# An antibody Fv against a LuxR family regulator

The site on this LuxR family transcriptional regulator from Cyanophyceae mixes hydrophobic and charged side chains across a helix, the loop after it and a neighbouring strand. A binder has to cover the nonpolar surface without leaving the polar groups cut off from both water and partners.

Target sequence: MPFQASGTDNSSFKHQPIAPTSNSSCILSAEHQHELQSILMAEEGILGMVVLTETREVVDIDLGAQRIFNQIKTVSAQSERIPEEVWCVAQALIESRAIFPEHNWQIEFKFAASTALALRVQARWLVAPGDHPYVVLLFLEVKQSLRERALCEARKCNLTARELEVWLLFQANHTYRQIADKLYITLNTVKKHMKNIHAKRRSVLDFEEEWA

Starting Fv: VH: DVQLQESGPSLVKPSQTLSLTCSVTGDSIYLRILSWIRKFPGNRLEYMGYVFFGGLTYYNPSLKSRISITRDTSKNQYYLDLNSVTTEDTATYYCANAAGQYWGQGTLVTVSA VL: DIVLTQSPATLSVTPGNSVSLSCRASQSVKRYLHWYQQKSHESPRLLIKYATTPVSGIPSRFRGRGRGTRFRLSINSVETEDFGMYFCQQNKRSPLTFGGGTKLEIK

Structure prediction before any mutation:
């Protein structure tokens, strides 16, 4: 399998379906396929996709979703293709129609597939004229804010409190002069902090590469 | 099996707040939608309101100034509060999932001086 | 609000005979009309969803028909367990509403 592109661009995601084995009569129409492609092209950072009936039957599934499901399941003998945790998200979408059936609901939920894998699950309807709707579940990478990434890096590298303040402003696209002005320190002090930060970051990266 | 069970007082005085609990077993309520429904003497049924996952609520306009529906996902329970009750609020109160597939057994609440 | 008018209010029938219950909406509810049964001292039971679709486990003698403003619930060969109240319910427009009910009783 080729690696997916490193970006979060939807154009880098390739749908690699595995043929459904449980119900060959649940084949997507051309109209559903066109709508599905529109959904997939509009979203960024898709790690996996599954299309379901309202009765928990798999209509289409890609390799990314299958890998995610394998991480959720710890027992290989489970007979359902869809983990219960995933099905519960689809059920929430289905239940919402009991109140507002003509509203095109879309829900999104943060989901821990395992202790090591967190992602976003987005449930929405796949609708075509004159056809029964299907449920689409998209498994999306978690978007970290610049602040969250900077805080994570600071902890990983054991930055001092002052180094953290400098790092947060730098990650928010402030120049060294702007950082100096906001923190009431000299430009040379900012440069010194940035030098220390980069040295600490390099030390962590060198360790990870050596032991990877 | 999913089971719902209403609980609370069977008698409430006029002008007081009617407070009921719906306890759910066999499923987590985290991603569920619940309705409160009541049946008056004479067999008239009325949807009171709904609570969605995330706590978003929708109330029957006839009750909107008096009703509050909440949930506690850690206890797997839903709550109904109806303020300023009158004898016309005497009814059997039900909790049910949004699709109407699972209903509690109902609890009769009488509003009387 | 969408008003659902059920007729007749009471329907007396001998077991083994067939009946048809009527529900009329004050405006179109398309197919967003559902049927419930409620026996004495029990909670309501969903029978038919979306006008025509029986819920899993519902006996085949129950059949829903209709679209728009006129709906019917048919019970072929009524059994003694079928006596009780029958309600239609719409979810086309908020607030969700029930009909006034039809009482099915033994003749």
């Amino acid at each position: 399998m080729p690696f997916q592109a490193s970006g979060t661009d939807n154009s880098s995601f390739k749908h690699q379906p595995i043929a459904p084995t449980s119900n060959s009569s649940c084949i997507l129409s051309a109209e559903h396929q066109h709508e599905l492609q529109s959904i997939l092209m509009a979203e960024e950072g898709i790690l996996g996709m599954v299309v379901l009936t309202e009765t928990r039957e798999v209509v289409d599934i890609d390799l990314g979703a299958q890998r995610i499901f394998n991480q959720i399941k710890t027992v290989s003998a489970q007979s359902e293709r869809i983990p219960e945790e995933v099905w519960c998200v689809a059920q929430a979408l289905i239940e919402s129609r009991a109140i507002f059936p003509e509203h095109n609901w879309q829900i999104e939920f943060k989901f821990a597939a395992s202790t090591a894998l967190a992602l976003r699950v987005q449930a929405r309807w796949l609708v075509a004229p004159g056809d029964h709707p299907y449920v689409v579940l998209l498994f999306l990478e978690v978007k970290q804010s610049l602040r969250e990434r900077a805080l994570c890096e600071a902890r990983k590298c054991n930055l001092t409190a002052r180094e953290l303040e400098v790092w947060l402003l730098f990650q928010a696209n402030h120049t060294y002069r702007q950082i100096a002005d906001k923190l009431y320190i000299t430009l040379n002090t900012v440069k010194k902090h940035m030098k220390n930060i980069h040295a600490k970051r390099r030390s962590v990266l060198d360790f990870e590469e050596e032991w990877a | 099996d999913v089971q719902l069970q209403e609980s609370g007082p069977s008698l409430v005085k006029p002008s007081q707040t009617l407070s009921l609990t719906c306890s759910v077993t066999g499923d987590s309520i985290y991603l569920r939608i619940l309705s409160w429904i009541r049946k008056f003497p004479g067999n008239r049924l009325e949807y009171m309101g709904y609570v969605f996952f995330g706590g978003l609520t929708y109330y029957n306009p006839s009750l909107k100034s008096r009703i509050s529906i909440t949930r506690d996902t850690s206890k797997n329970q839903y709550y109904l509060d109806l303020n300023s009750v009158t004898t016309e609020d005497t009814a059997t109160y039900y909790c049910a999932n949004a699709a109407g597939q699972y209903w509690g057994q109902g609890t009769l609440v009488t509003v009387s001086a | 609000d969408i008003v659902l008018t059920q007729s007749p209010a009471t329907l007396s029938v001998t077991p083994g005979n067939s009946v048809s219950l009527s529900c009329r909406a004050s405006q179109s509810v398309k197919r967003y009309l559902h049927w419930y049964q409620q026996k004495s001292h029990e909670s309501p039971r969903l029978l038919i969803k979306y006008a025509t679709t029986p819920v899993s486990g519902i006996p085949s003698r129950f059949r829903g028909r209709g679209r728009g403003t006129r709906f019917r619930l048919s019970i072929n060969s009524v059994e003694t367990e079928d006596f009780g109240m029958y309600f239609c319910q719409q979810n086309k427009r908020s607030p969700l509403t029930f009909g006034g009910g039809t009482k099915l009783e033994i003749k």

Residues are numbered sequentially along each chain, not by an antibody scheme. All structures and outcomes here are computed predictions, and no binding has been measured.

At the start, the heavy chain covers the target helix from Cys88 to Ile99 and the strand residues Ile107 and Phe109, while the light chain meets the target loop at Pro101 and Glu102. Each design is built on and compared with the working design, meaning the best one so far.

## CDR-H1 and the rim of the site

Heavy Y30P is predicted to be severely damaging. Heavy Tyr30 has no stable target contact, yet with proline the Fv cannot be placed reliably. Lost contacts do not explain this, though proline may distort the CDR-H1 backbone that positions the next residues.

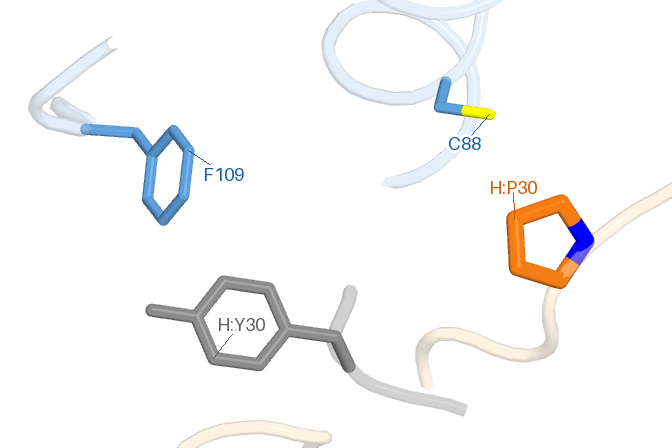
Heavy Y30P laid onto the earlier pose near target Cys88 and Phe109, with the old side chain gray, the new one orange and target residues blue. Only one of the repeated predictions is pictured each time, with dashes for its possible hydrogen bonds; a bond that most other predictions lack is treated as absent in the text.

For heavy S35Y, the prediction is also severely damaging. Heavy Ser35 only grazes target Ile99, and the tyrosine version yields no trustworthy complex. A large ring probably does not fit at the base of this loop.

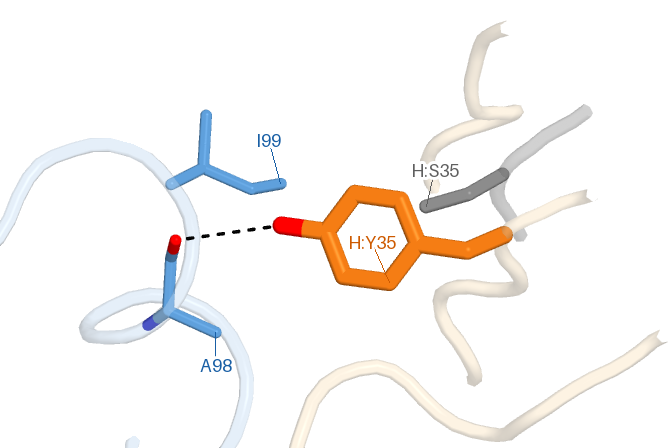
Heavy S35Y beside target Ala98 and Ile99.

Light Y50T is predicted to be tolerated, with little change either way. The tyrosine's glancing contact with target Arg97 disappears, suggesting that it contributes little at this stage. The starting Fv remains the working design.

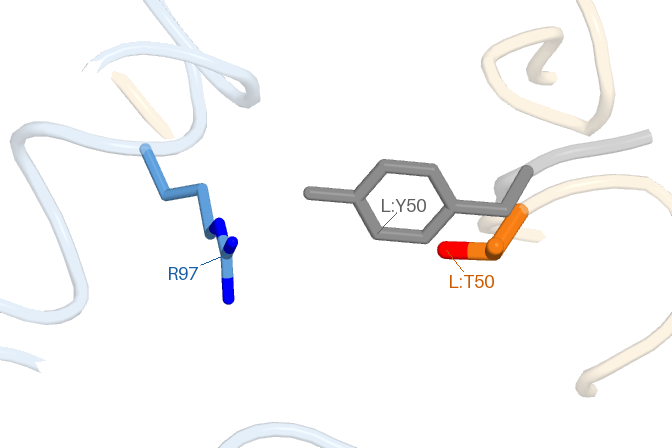
Light Y50T beside target Arg97.

Heavy G54D is predicted to be advantageous and enters the working design. Neither glycine nor aspartate holds a target contact from this CDR-H2 position. Elsewhere, heavy Asn97 gains a hydrogen bond to target Glu95 and light Lys49 a salt bridge to target Glu54, although heavy Asp27 comes near the like charge of target Glu84. The benefit therefore seems indirect.

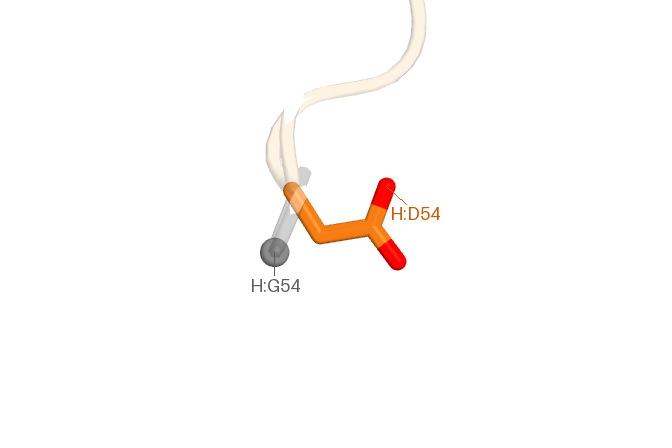
Heavy G54D, with no target residue close enough to draw.

## The hydrophobic patches around target Phe109 and Ile99

Heavy L31G comes out as damaging in the prediction. Heavy Leu31 nestles against target Cys88, Val89 and Phe109, where helix meets strand. Glycine only skims this area, and heavy Phe52 also loses its contact with target Ser96. The patch appears to need a nonpolar side chain to fill it, and leucine stays.

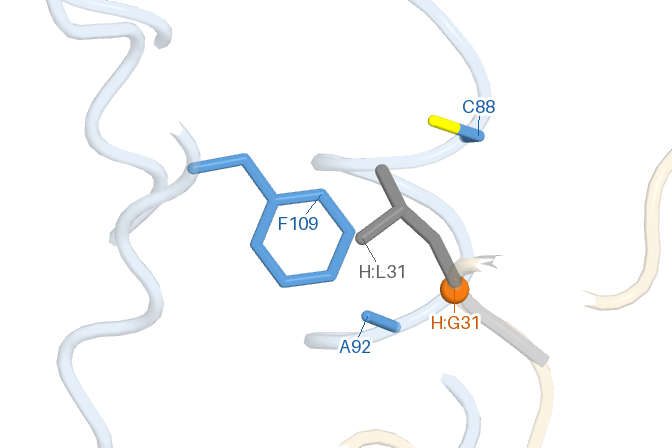
Heavy L31G near target Cys88, Ala92 and Phe109, with the old binder laid onto the new pose.

The pair heavy Y50F + light Y32T is predicted to be severely damaging and is dropped. Heavy Phe50 keeps target Ile99 and adds Phe100, but light Thr32 reaches only target Pro101, where tyrosine also covered Glu102. The heavy Asn97 hydrogen bond goes too, as does packing between light Tyr50 and target Arg97. Reduced cover of the target loop is a plausible cause, but neither mutation is tested alone.

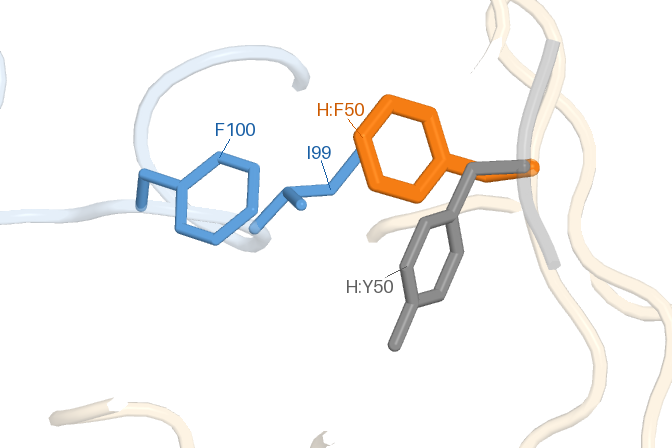
Heavy Y50F near target Ile99 and Phe100, with the old binder laid onto the new pose.

Heavy Y50N + N97T is predicted to be advantageous, and both mutations carry forward. Heavy Asn50 still rests against target Ile99, so that contact needs no aromatic ring. Heavy Thr97 gives up the hydrogen bond to target Glu95 and merely brushes it, while light Lys30 loses its packing against target Glu102. These contacts do not account for the gain.

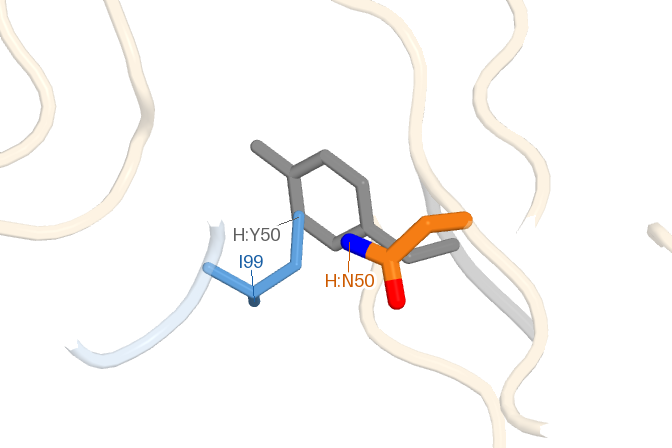
Heavy Y50N beside target Ile99.

A damaging result is predicted for heavy L31N + F52T + Q101F, which is set aside. Heavy Asn31 hydrogen bonds to the backbone of target Cys88 and keeps Phe109, but loses Val89. Heavy Thr52 gives up all the packing that phenylalanine made with target Ser96, Ile99, Phe100 and Trp105, and heavy Phe101 loses glutamine's faint contact with target Gln91. Uncovering the hydrophobic cluster probably outweighs the new hydrogen bond, though the effects cannot be separated.

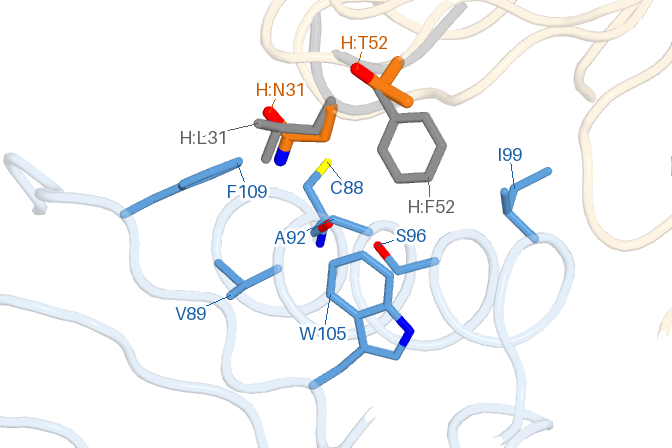
Heavy L31N + F52T among target Cys88, Val89, Ala92, Ser96, Ile99, Trp105 and Phe109.

## The helix face at target Gln91 and Glu95

Heavy R32M + L56N + Y58F is predicted to be damaging and is not kept. Heavy Arg32 lies against target Gln91 and forms a salt bridge with Glu95, whereas neutral methionine holds neither. Heavy position 56 stays clear of the target, and heavy Phe58 meets target Phe100 as tyrosine did. Backbone hydrogen bonding to Glu95 passes from heavy Ile33 to heavy Ala98 and Ala99. The missing charge pair is the likeliest cost, although it is not isolated.

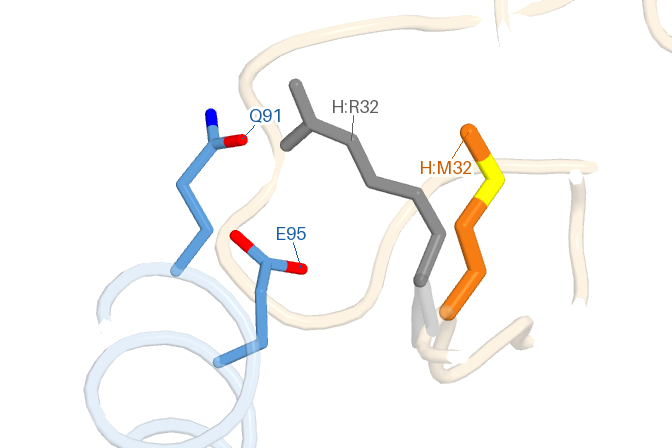
Heavy R32M beside target Gln91 and Glu95.

With heavy A98R + light Y50F, the predicted effect is damaging, so the working design stands. Heavy Arg98 gains a salt bridge to target Glu95 but loses alanine's contact with Ile99, while light Phe50 stays against target Arg97. The pose shifts: heavy Ile33 loses its hydrogen bond and packing with Glu95, and heavy Arg32 its packing with Gln91. The long arginine may win its salt bridge by displacing existing partners.

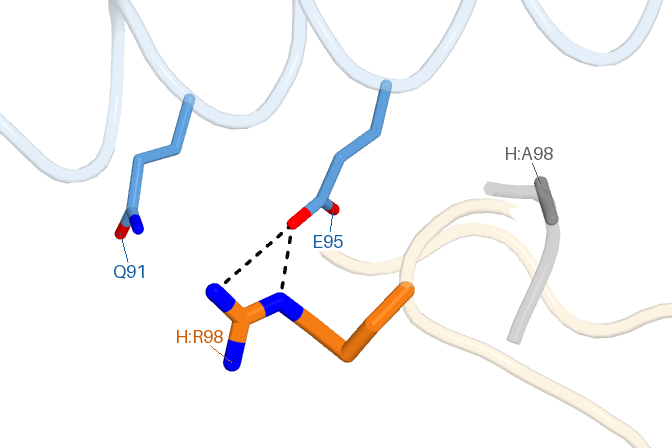
Heavy A98R near target Gln91 and Glu95, with the old binder laid onto the new pose.

The combination heavy D27L + heavy I33V + light S94K is predicted to be advantageous and becomes the working design. Heavy Val33 keeps the backbone hydrogen bond and packing with target Glu95 while releasing Ser96. Light Lys94 lies against target Phe100, which serine hardly reached, presumably using its long hydrocarbon stem. Heavy Tyr47 in the framework gains contact with target Ile99. Heavy position 27 has no stable target contact before or after. No single mutation can take the credit.

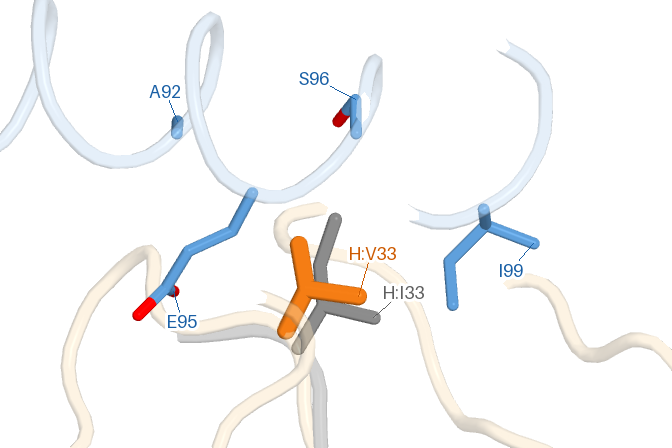
Heavy I33V beside target Ala92, Glu95, Ser96 and Ile99.

Heavy L31G + R32M is damaging by prediction and is discarded. Leucine's packing dwindles to faint contacts, and methionine loses arginine's hydrogen bond to target Gln91 and salt bridge to Glu95. Heavy Asp54 now reaches target His198 and Arg201, but these new polar contacts evidently do not compensate. The result agrees with the earlier replacements at both positions.

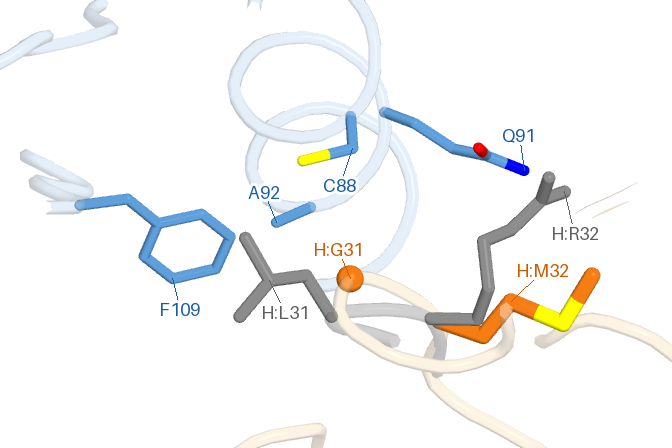
Heavy L31G + R32M near target Cys88, Gln91, Ala92 and Phe109, with the old binder laid onto the new pose.

## CDR-L3 and the target's helix-to-loop junction

Heavy F52P + light N91Y is predicted to be severely damaging and is not adopted. In the working design, heavy Phe52 covers the cluster around target Phe100, while light Asn91 hydrogen bonds to the backbone of target Ala98 and rests on Pro101. The mutant has no dependable pose from which to read contacts. Proline could deform CDR-H2, tyrosine could crowd the helix end, or both.

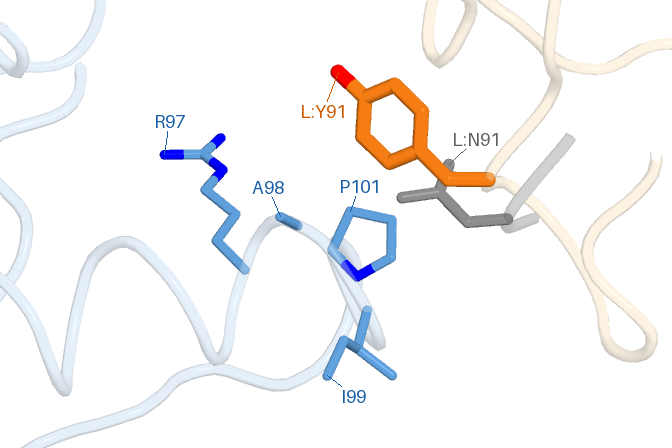
Light N91Y beside target Arg97, Ala98, Ile99 and Pro101.

For heavy R32K + heavy V33F + light N91M, the predicted outcome is severely damaging, and none is retained. Heavy Lys32 keeps the positive charge but only grazes target Gln91 and Glu95. Light Met91 meets target Ile99 and Pro101 without asparagine's hydrogen bond. Heavy Phe33 spreads onto target Ala92, Ser96 and Ile99, while heavy Phe52 loses the latter two. The added bulk seems to compete with a neighbour just as polar contacts are being lost.

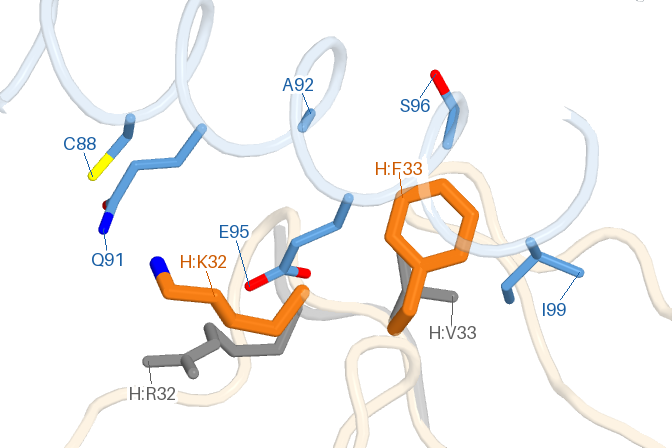
Heavy R32K + V33F near target Cys88, Gln91, Ala92, Glu95, Ser96 and Ile99, with the old binder laid onto the new pose.

Light L96F is predicted to be tolerated, with no clear gain. Leucine lightly touches target Ala98 and Ile99, whereas phenylalanine sits against Ile99 and Phe100. Light Asn91 gains a hydrogen bond to the Ile99 backbone, but heavy Tyr47 loses its contact with that residue. This looks like an even trade, and leucine stays.

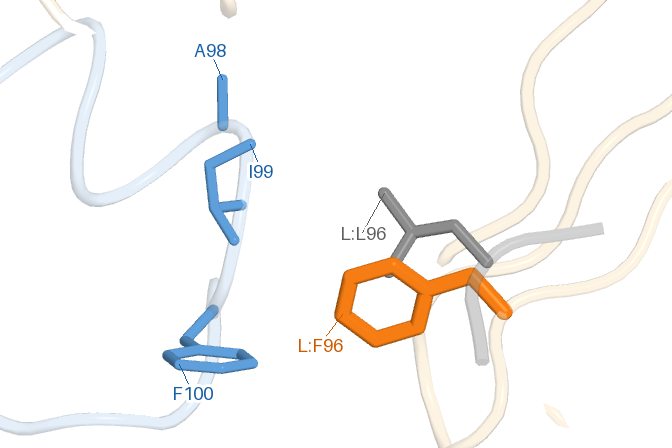
Light L96F beside target Ala98, Ile99 and Phe100.

## The whole interface

The best design overall carries heavy D27L + I33V + Y50N + G54D + N97T and light S94K. Together these mutations are predicted to be strongly advantageous over the start, and the interface is modelled with confidence.

Final Fv: VH: DVQLQESGPSLVKPSQTLSLTCSVTGLSIYLRVLSWIRKFPGNRLEYMGNVFFDGLTYYNPSLKSRISITRDTSKNQYYLDLNSVTTEDTATYYCATAAGQYWGQGTLVTVSA VL: DIVLTQSPATLSVTPGNSVSLSCRASQSVKRYLHWYQQKSHESPRLLIKYATTPVSGIPSRFRGRGRGTRFRLSINSVETEDFGMYFCQQNKRKPLTFGGGTKLEIK

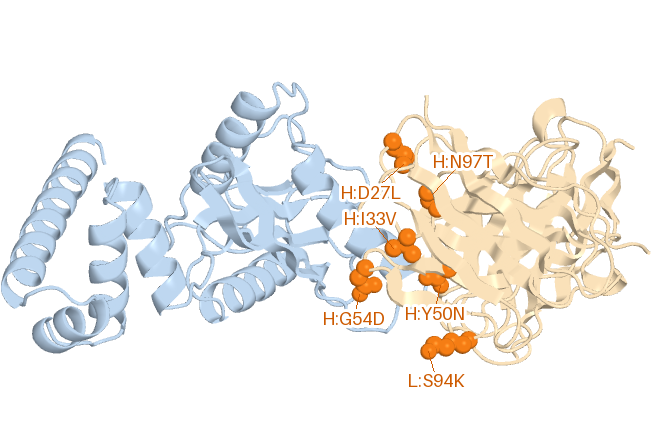
The final complex, with the target pale blue, the binder pale orange and side chains that differ from the start as orange spheres.

## What this target wants from a binder

The predictions favor hydrophobic cover on both sides of a polar centre. Heavy Leu31 fills the patch at target Cys88, Val89 and Phe109, alongside heavy Phe53, which is never varied. Aromatic heavy Phe52 covers target Ile99, Phe100 and Trp105, with heavy Tyr58 and light Lys94 also meeting Phe100.

At target Gln91 and Glu95, the favored arrangement is arginine at heavy 32, a modest aliphatic residue at heavy 33 whose backbone bonds to Glu95, and small alanine at heavy 98. On the light chain, it is Asn91 bonding to the target backbone, aromatic Tyr32 over the target loop, and lysines facing target Glu102 and Glu54. Most of these preferences rest on combined mutations or on contacts alone, so they are less certain than the case for heavy Leu31.

The predictions argue against proline at heavy 30, a large ring at heavy 35, and stripping the side chain from heavy 31. More tentatively, they disfavor losing the ring at heavy 52 or light 32, and adding bulk at heavy 33, heavy 98 or light 91. A new contact is not expected to help when it displaces an established one.